# Side-chain changes in a minibinder against anthranilate synthase

The target was anthranilate synthase, an enzyme of tryptophan biosynthesis, and the sequence used may represent a single domain.

Target sequence: MTRILVVDNYDSFVYNLVQYVGAAADDVVVRRNDAIDTAAVRDLDPDGIVVSPGPGTPADAGVTVPVFRELSYPTLGVCLGHQALCAAAGATVTAAPRVVHGKPSTVRHDGTGVFAGLPDTFDTGRYHSLSVPESGLPDAVVPTARTTDGVLMGVRHRDAPHVGVQFHPESILTPVGSELITNFLSLCDTT

Starting minibinder, 64 residues: QRFYWEYSREELLEEAEERYRKQAKRYAKEFRESGDFDEEDIREFFDDFEKDFKRDLKQLLKRR

Folding the sequences together gives this model.
């Protein structure tokens, strides 16, 4: 029985994300980022964690950075959650060089982990004004995906089972999104 | 599968609409302050953003 905690960062599309997780998990527990702390996460003892998109910065997102900094559960960070993974590892989150203007972005990836079996390139929805520059990544954070023009879109942590994607797998603009979430849940089953 | 939320379906619905309005205002402000986008780009962005919200809402309304 697979139990997933979804940390809700007050996301505009949280139910889409929760439904994708529910298609692959047996139990889905949803908690706002300010309604649970890391001690309560340990008491829940989930098989994995999905950290949602949300407004603002990772530093202001309640339990979100602590989940990556203090815990070792398999964890997928989406948009804000991807930024929190990187911030917890010491990377800088900064204003994106451009506000994304509504067209899908094409992403290329390394075919590992959450990207296993996906097409070599695919379109994604992006709704973000902050980004994590690749040049500032600490050694512990490995790039796994980029837009075709080189913007960092995905990472994994070398030492913890933490994965981040800057794009929105739950968006209508990301056709492979459910497959990506299913791949993450498969990684939770082996731990 | 089972879903364990901290609030009711009615509360989720109200929260979703409030979150959408707040985020739409933030994007509108960013477009205004940037000055880099034409009206067509802004319209296309908000059309896609609204489609994602309507889908999210539809999924919430299907939940028991």
């Amino acid at each position: 029985m697979t139990r997933i905690l979804v940390v809700d960062n007050y996301d505009s599309f949280v139910y889409n994300l929760v439904q994708y997780v529910g298609a692959a998990a047996d139990d889905v527990v949803v908690r706002r980022n300010d309604a649970i702390d890391t001690a309560a996460v340990r008491d829940l003892d989930p098989d994995g964690i999905v950290v949602s998109p949300g407004p603002g910065t990772p530093a202001d997102a309640g339990v979100t950075v602590p989940v990556f900094r203090e815990l070792s559960y398999p964890t997928l960070g989406v948009c804000l959650g991807h930024q929190a993974l990187c911030a917890a590892a010491g990377a800088t989150v900064t204003a994106a060089p451009r506000v994304v203007h509504g067209k899908p972005s094409t992403v290329r990836h390394d075919g590992t982990g959450v990207f296993a079996g996906l097409p070599d390139t695919f379109d994604t929805g992006r709704y973000h004004s902050l980004s994590v520059p690749e040049s500032g990544l600490p050694d512990a954070v490995v790039p796994t995906a980029r837009t075709t023009d080189g913007v960092l879109m995905g990472v994994r942590h070398r030492d913890a089972p933490h994965v981040g994607v800057q794009f929105h797998p739950e968006s209508i603009l990301t056709p492979v999104g459910s497959e990506l979430i299913t791949n993450f849940l498969s990684l939770c089953d082996t731990t | 599968q089972r879903f364990y939320w901290e609030y009711s379906r009615e509360e989720l619905l109200e929260e979703a609409e409030e979150r959408y309005r707040k985020q739409a205002k933030r994007y509108a402000k960013e477009f205004r302050e940037s000055g880099d986008f034409d009206e067509e780009d802004i319209r296309e962005f908000f059309d896609d953003f609204e489609k994602d919200f309507k889908r999210d809402l539809k999924q919430l309304l299907k939940r028991r």

The target site comprised a strand around Val28–Arg32, a loop and helix spanning Tyr10–Tyr20, and loops bearing His101, Tyr127 and Ser171–Leu173. The binder met it with a short strand and two helices. All structures and effects on binding were computed, not measured. Each variant was compared with the reference, the best design up to that point. Changed residues always belong to the binder.

## E6Q/E30D/L60F

Loop residue Glu6 lay against target Arg31, Glu30 in the first helix hydrogen-bonded to target Ser129, and Leu60 in the second touched target Tyr15. The changes were expected to make little difference, and the reference stayed. Gln6 added bonds to the target backbone, while Asp30 and Phe60 kept their partners. Small losses elsewhere may have offset the gains.

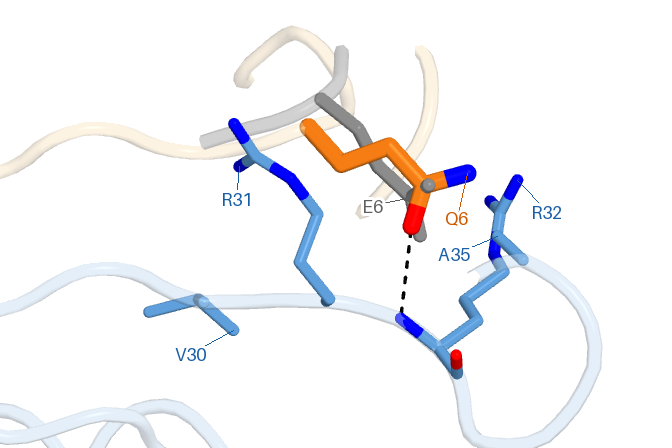
E6Q beside target Val30, Arg31 and Arg32, with the old side chain gray, the new one orange and target residues blue. Only one of the repeated predictions is pictured each time, with dashes for its possible hydrogen bonds; the description keeps to bonds found in a majority of the models.

## Y20L/E44W/D52A

Tyr20 and Glu44 only grazed the target, whereas Asp52, in the second helix, hydrogen-bonded to target Tyr127, Ser171 and the Ile172 backbone. This variant was expected to hurt binding. Leu20 and Trp44 made modest contacts, but Ala52 retained only target Phe13. Removing the carboxylate and its bonds was the likeliest cause.

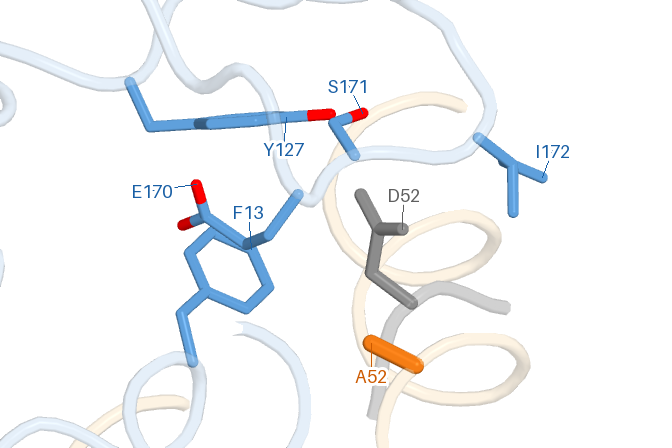
D52A with target Phe13, Tyr127, Ser171 and Ile172.

## F3L/Y4N/R19L

Strand residue Phe3 covered target Val18, Gly22 and Val28, and Tyr4 paired with the target strand. Arg19, in the first helix, formed a salt bridge with target Asp8 and bonded to the Asp11 backbone. The combination was expected to hurt. Asn4 preserved the pairing, but Leu3 lost target Gly22 and Leu19 kept only target Tyr10, suggesting that the arginine's polar contacts mattered.

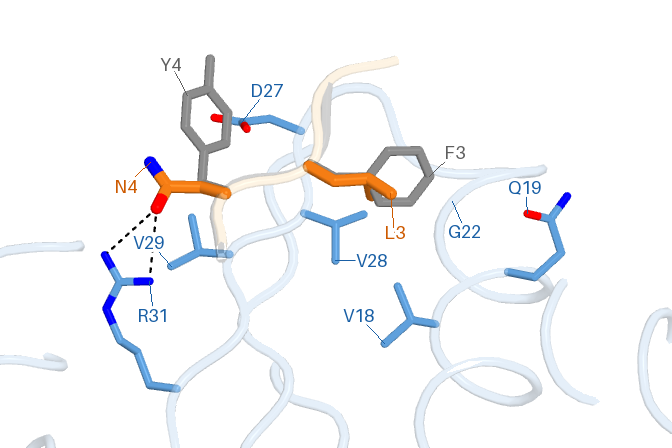
F3L and Y4N near target Val18, Gly22, Val28 and Arg31.

## F3D/A16Q/D56Q/Q59F

Phe3 occupied its hydrophobic patch, and Ala16 in the first helix had no steady partner. In the second helix, Asp56 bonded to the backbone of target Tyr15 and Asn16, and Gln59 touched Tyr15. These changes were expected to help, and the variant became the reference.

Asp3 formed a salt bridge with target Arg31, and Phe59 lay across target Tyr15 and Gln19. Gln16 bonded to the target backbone at Asp11 and Ser12, and Gln56 at Ser12, Val14 and Tyr15. Glutamine's long side chain both donates and accepts hydrogen bonds, which probably suited this exposed backbone, although no single change could be credited.

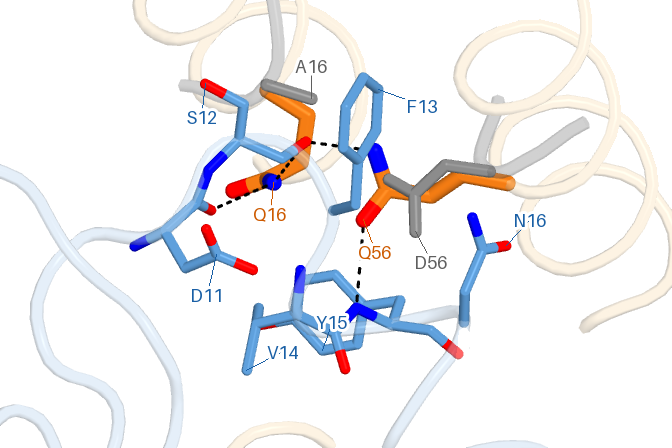
A16Q and D56Q around target Asp11–Asn16.

## R19L/Q23M/F45Y

Arg19 held target Asp8, Gln23 brushed target Ser12 and Pro55, and Phe45 in the second helix rested against target His101, Gly102 and Tyr127. The changes were expected to hurt severely. No reliable complex emerged, so new contacts could not be assessed, but loss of the arginine was again a plausible contributor.

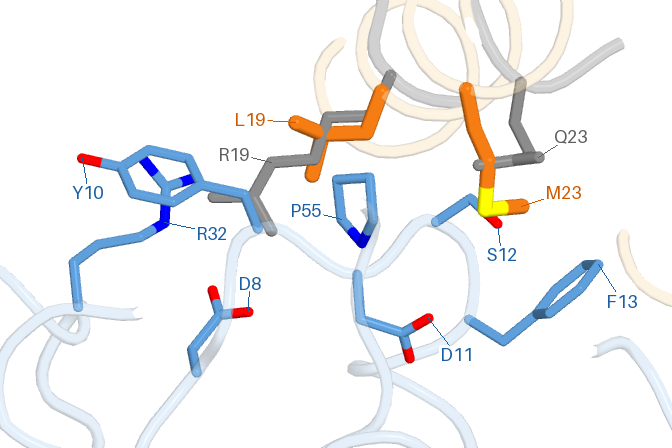
R19L and Q23M near target Asp8, Tyr10, Ser12 and Pro55.

## Q1G/F37D/F49M

Terminal Gln1 scarcely reached target Ala35, loop residue Phe37 touched target Val99, and Phe49 in the second helix met target Phe13. The variant was expected to help and replaced the reference. Met49 kept its partner, while Gly1 and Asp37 made only marginal contact. The contacts did not explain the gain.

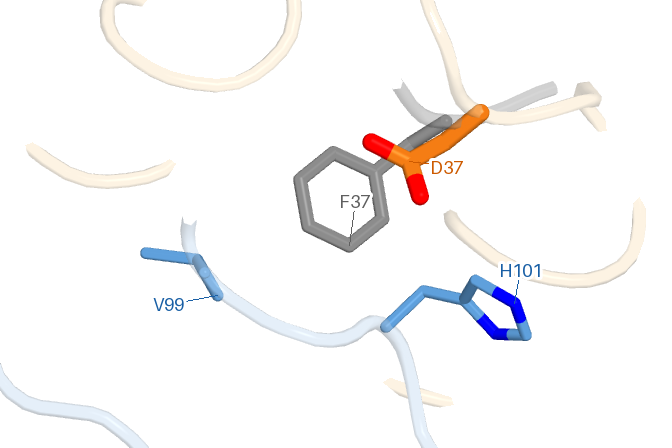
F37D beside target Val99 and His101.

## Q16M/R19H/D41S

Gln16 and Arg19 both bonded to the target backbone at Asp11 and Ser12, while Asp41 sat loosely near target His101 and Lys103. This set was expected to hurt greatly, and the binder could not be placed with confidence. Methionine lacks glutamine's amide, and histidine is shorter than arginine and mostly neutral, so the hold on this loop probably failed.

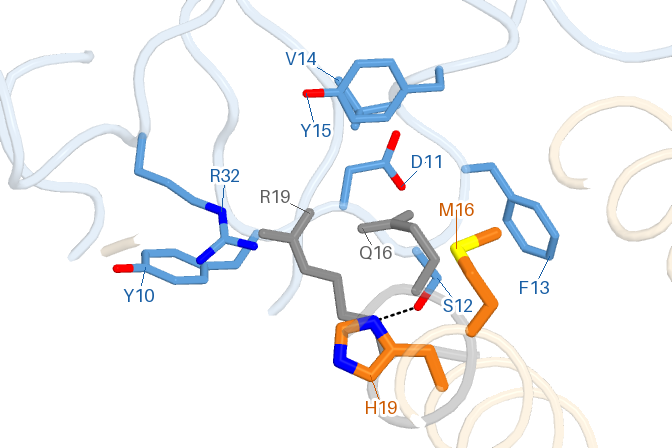
Q16M and R19H near target Tyr10–Tyr15.

## L12K/R19L/E30R

In the first helix, Leu12 touched target Tyr15, Arg19 paired with target Asp8, and Glu30 grazed target Val99 and Ser129. Together the changes were expected to hurt substantially. Arg30 reached target Val99, but Lys12 had no steady partner, and Leu19 touched target Tyr10 and Ser12 without polar bonds. Nonpolar contact apparently could not replace the salt bridge.

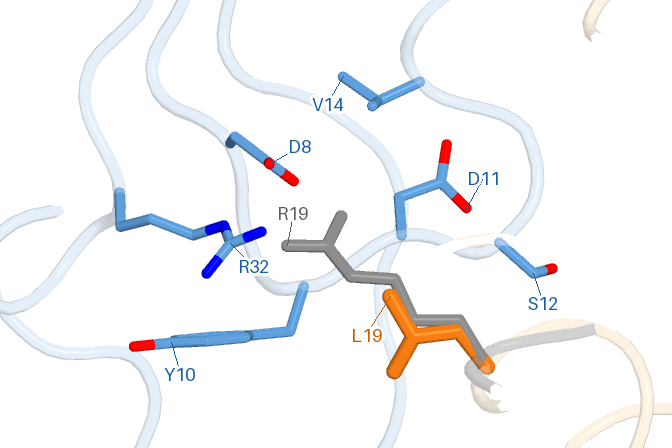
R19L with target Asp8, Tyr10, Asp11 and Ser12.

## R19I/D37Y/F45V

Arg19 engaged target Asp8 and the adjoining loop, Asp37 lay at the fringe, and Phe45 spanned target His101, Gly102 and Tyr127. The variant was expected to hurt. Tyr37 gained bonds to the target backbone at Val99 and His101, but Ile19 made no polar contacts and Val45 fell short of target Tyr127. Those losses presumably outweighed the gain.

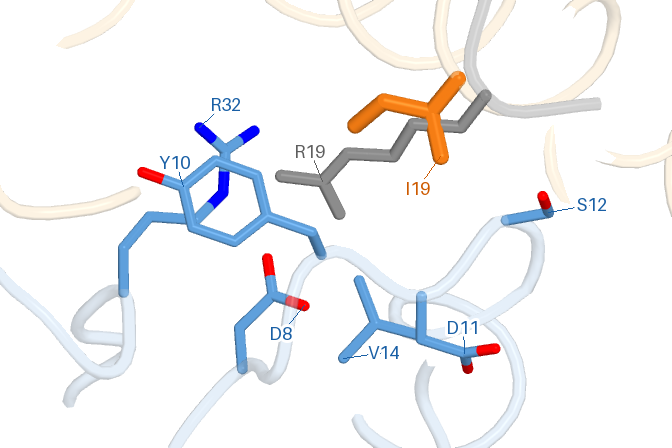
R19I with target Asp8, Tyr10, Asp11 and Ser12.

## Q16S/F31M/D37Y/F59Q

Gln16 bonded to the target's Asp11–Ser12 backbone, Phe31 touched target His101, Asp37 was peripheral, and Phe59 covered target Tyr15, Val18 and Gln19. These changes were expected to hurt a great deal. Met31 kept its partner and Tyr37 bonded to target Val99, but Ser16 lost the backbone bonds and Gln59 retained only target Gln19. Binder Asp3 also lost its salt bridge. Serine was probably too short, and glutamine a poor substitute for the ring.

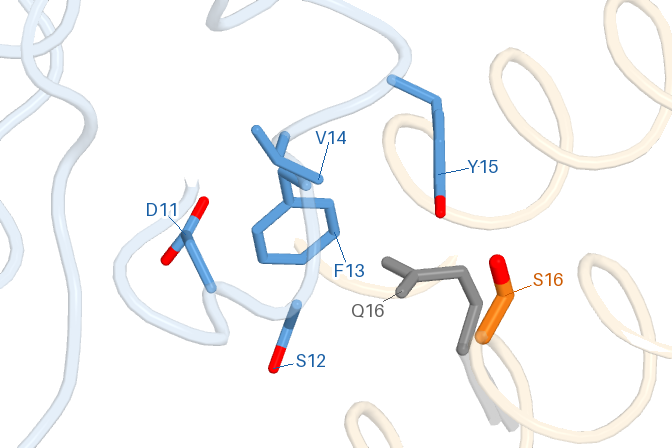
Q16S near target Asp11, Ser12 and Tyr15.

## E15D/Y20F/M49W/Q56H

Glu15 formed a salt bridge with target Arg32, Tyr20 and Met49 touched target Phe13, and Gln56 bonded to the target backbone at Ser12, Val14 and Tyr15. The variant was expected to hurt considerably. Asp15, Phe20 and Trp49 kept their partners, but His56 bonded only to target Ser12. Its rigid ring may have matched the backbone less well than an amide.

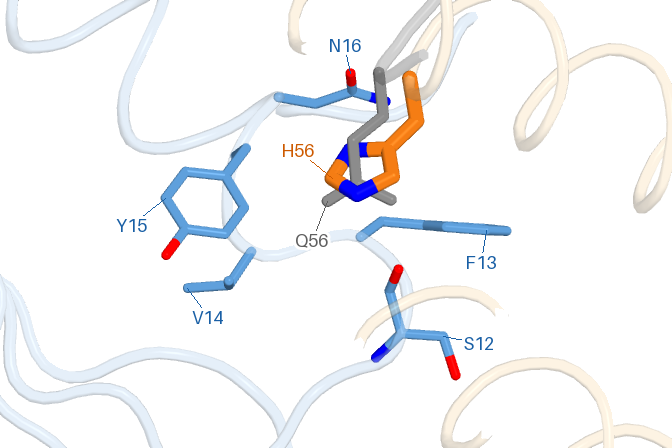
Q56H against target Ser12–Asn16.

## E15Y/Q16L/Y27V/D52E

Glu15 paired with target Arg32, Gln16 with the target's Asp11–Ser12 backbone, Tyr27 with target Tyr127, and Asp52 with target Ser171 and Ile172. The combination was expected to hurt severely. Modelling gave no dependable binding mode, and with several polar contacts altered at once, the cause could not be assigned.

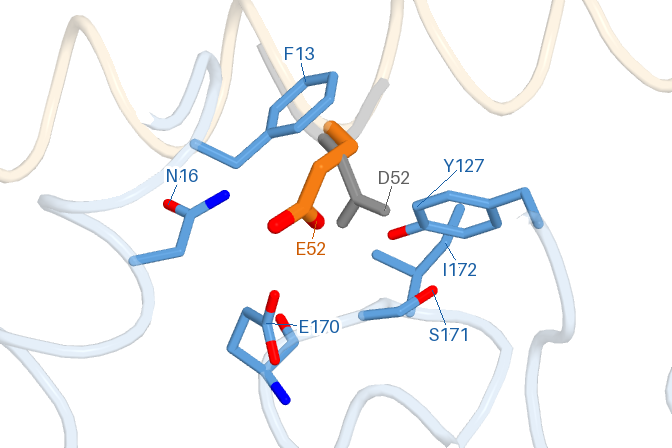
D52E near target Tyr127, Ser171 and Ile172, with the variant laid onto the earlier design's pose.

## R2I/W5N/D48Y

Arg2 and Trp5 only skimmed the target strand, and Asp48 in the second helix touched target Ile172. The changes were expected to help, making this variant the reference. Ile2 met target Val18, Asn5 lay against target Arg31, and Tyr48 covered target Ile172 and Leu173. Binder Gly1 and Asp3 also gained backbone pairing with the target strand. Closer pairing and nonpolar side chains on nonpolar surfaces could both have contributed.

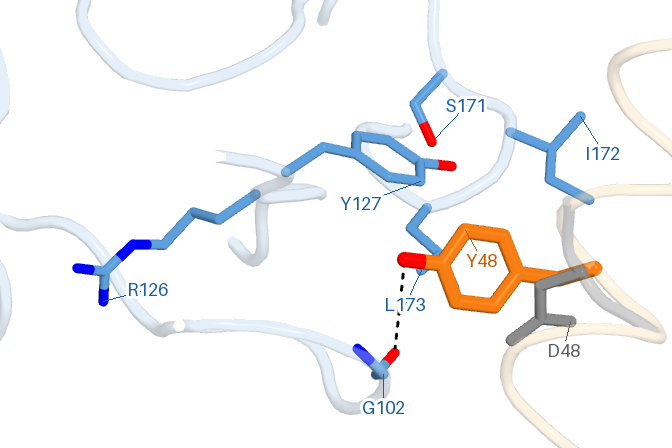
D48Y beside target Ser171, Ile172 and Leu173.

## D3E/R26E/D52M

Asp3 paired with the target strand and Arg31, Arg26 grazed target Pro55, and Asp52 bonded to target Tyr127, Ser171 and Ile172. This variant was expected to hurt greatly. Glu3 preserved its contacts and Glu26 had no steady partner. Met52 filled the site but lost the side-chain hydrogen bonds, suggesting that filling it was not enough.

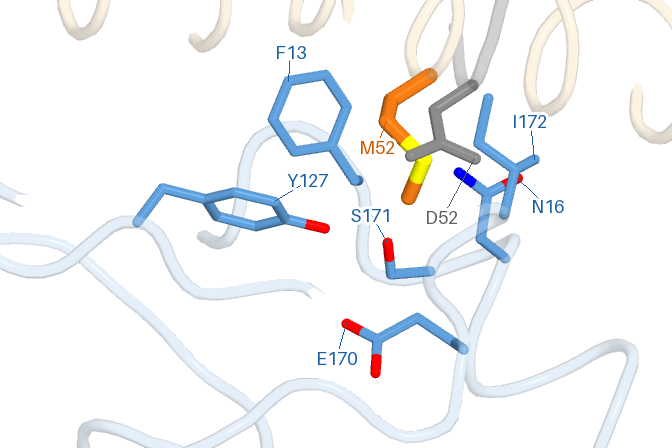
D52M with target Phe13, Tyr127 and Glu170–Ile172.

## E15L/Q16E/F53L

Glu15 by now scarcely touched target Tyr10 and Arg32, Gln16 bonded to the target's Asp11–Ser12 backbone, and Phe53 met target Phe13. The changes were expected to hurt substantially. Leu15 and Leu53 made little or no contact, while Glu16 lost the backbone bonds and placed a negative charge near target Asp8. Since glutamate matches glutamine in size, repulsion and the missing hydrogen-bond donor were likely factors.

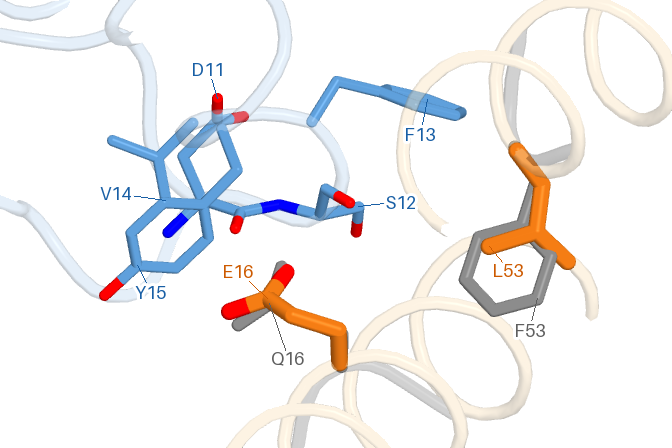
Q16E and F53L near target Asp11, Ser12, Phe13 and Tyr15.

## E30K/K51M/D52E/L60Y

Glu30 touched target Val99, Lys51 target Ile172 and Leu60 target Tyr15, while Asp52 bonded to target Tyr127, Ser171 and Ile172. The set was expected to hurt heavily. Lys30 shifted to target Ser129, Met51 kept its partner, and Tyr60 made no steady contact. Glu52 retained most bonds but lost target Tyr127, and binder Leu12 and Phe59 left target Tyr15. The longer acid may have displaced the helix, though the other changes could also have done so.

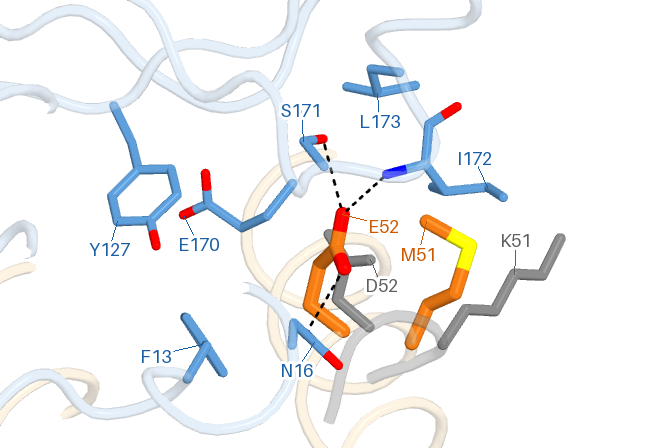
K51M and D52E near target Asn16, Tyr127, Ser171 and Ile172.

## Q56Y/F59H/L60F

Gln56, Phe59 and Leu60 surrounded target Tyr15, with Gln56 also bonding to the target backbone. These changes were expected to hurt markedly. Tyr56 lost those side-chain bonds, and His59 kept only target Gln19. Phe60 still touched target Tyr15 and had been tolerated in an earlier variant, so positions 56 and 59 were the likelier causes.

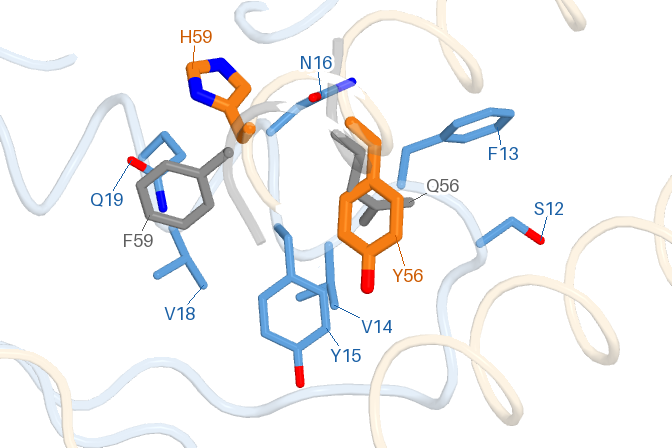
Q56Y and F59H near target Ser12, Tyr15, Val18 and Gln19.

## Final design and the target's preferences

The best design was the R2I/W5N/D48Y variant, which also carried F3D/A16Q/D56Q/Q59F and Q1G/F37D/F49M. It was expected to bind far better than the starting design, and its interface was predicted with confidence.

Final sequence: GIDYNEYSREELLEEQEERYRKQAKRYAKEFRESGDDDEEDIREFFDYMEKDFKRQLKFLLKRR

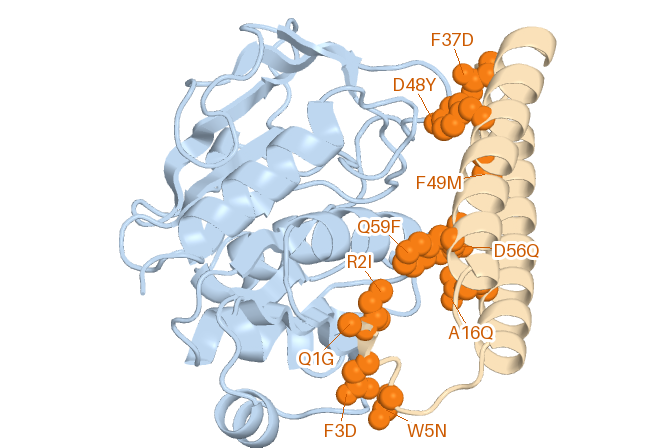
The final complex, with the target pale blue, the binder pale orange and side chains that differ from the start as orange spheres.

Because changes came in groups, preferences at single positions remained inferences. The predictions favored a polar core on the binder: arginine at 19 facing target Asp8, glutamines at 16 and 56 bonding to the target's Asp11–Tyr15 backbone, and a short acid at 52 among target Tyr127, Ser171 and Ile172. Once these residues were in place, every variant replacing one was expected to hurt.

Around that core, the predictions favored aromatic binder residues at 59 over target Tyr15 and Val18, at 48 over target Ile172 and Leu173, and at 45 beside target His101 and Tyr127, with nonpolar residues at 49 and 53 against target Phe13. They also favored an N-terminal strand paired with the target's, carrying a nonpolar residue at 2 and an acid at 3 facing target Arg31. The changes to avoid were nonpolar replacements in the polar core, a short or acidic residue at 16, a longer side chain at 52, rings at 56 and polar residues at 59.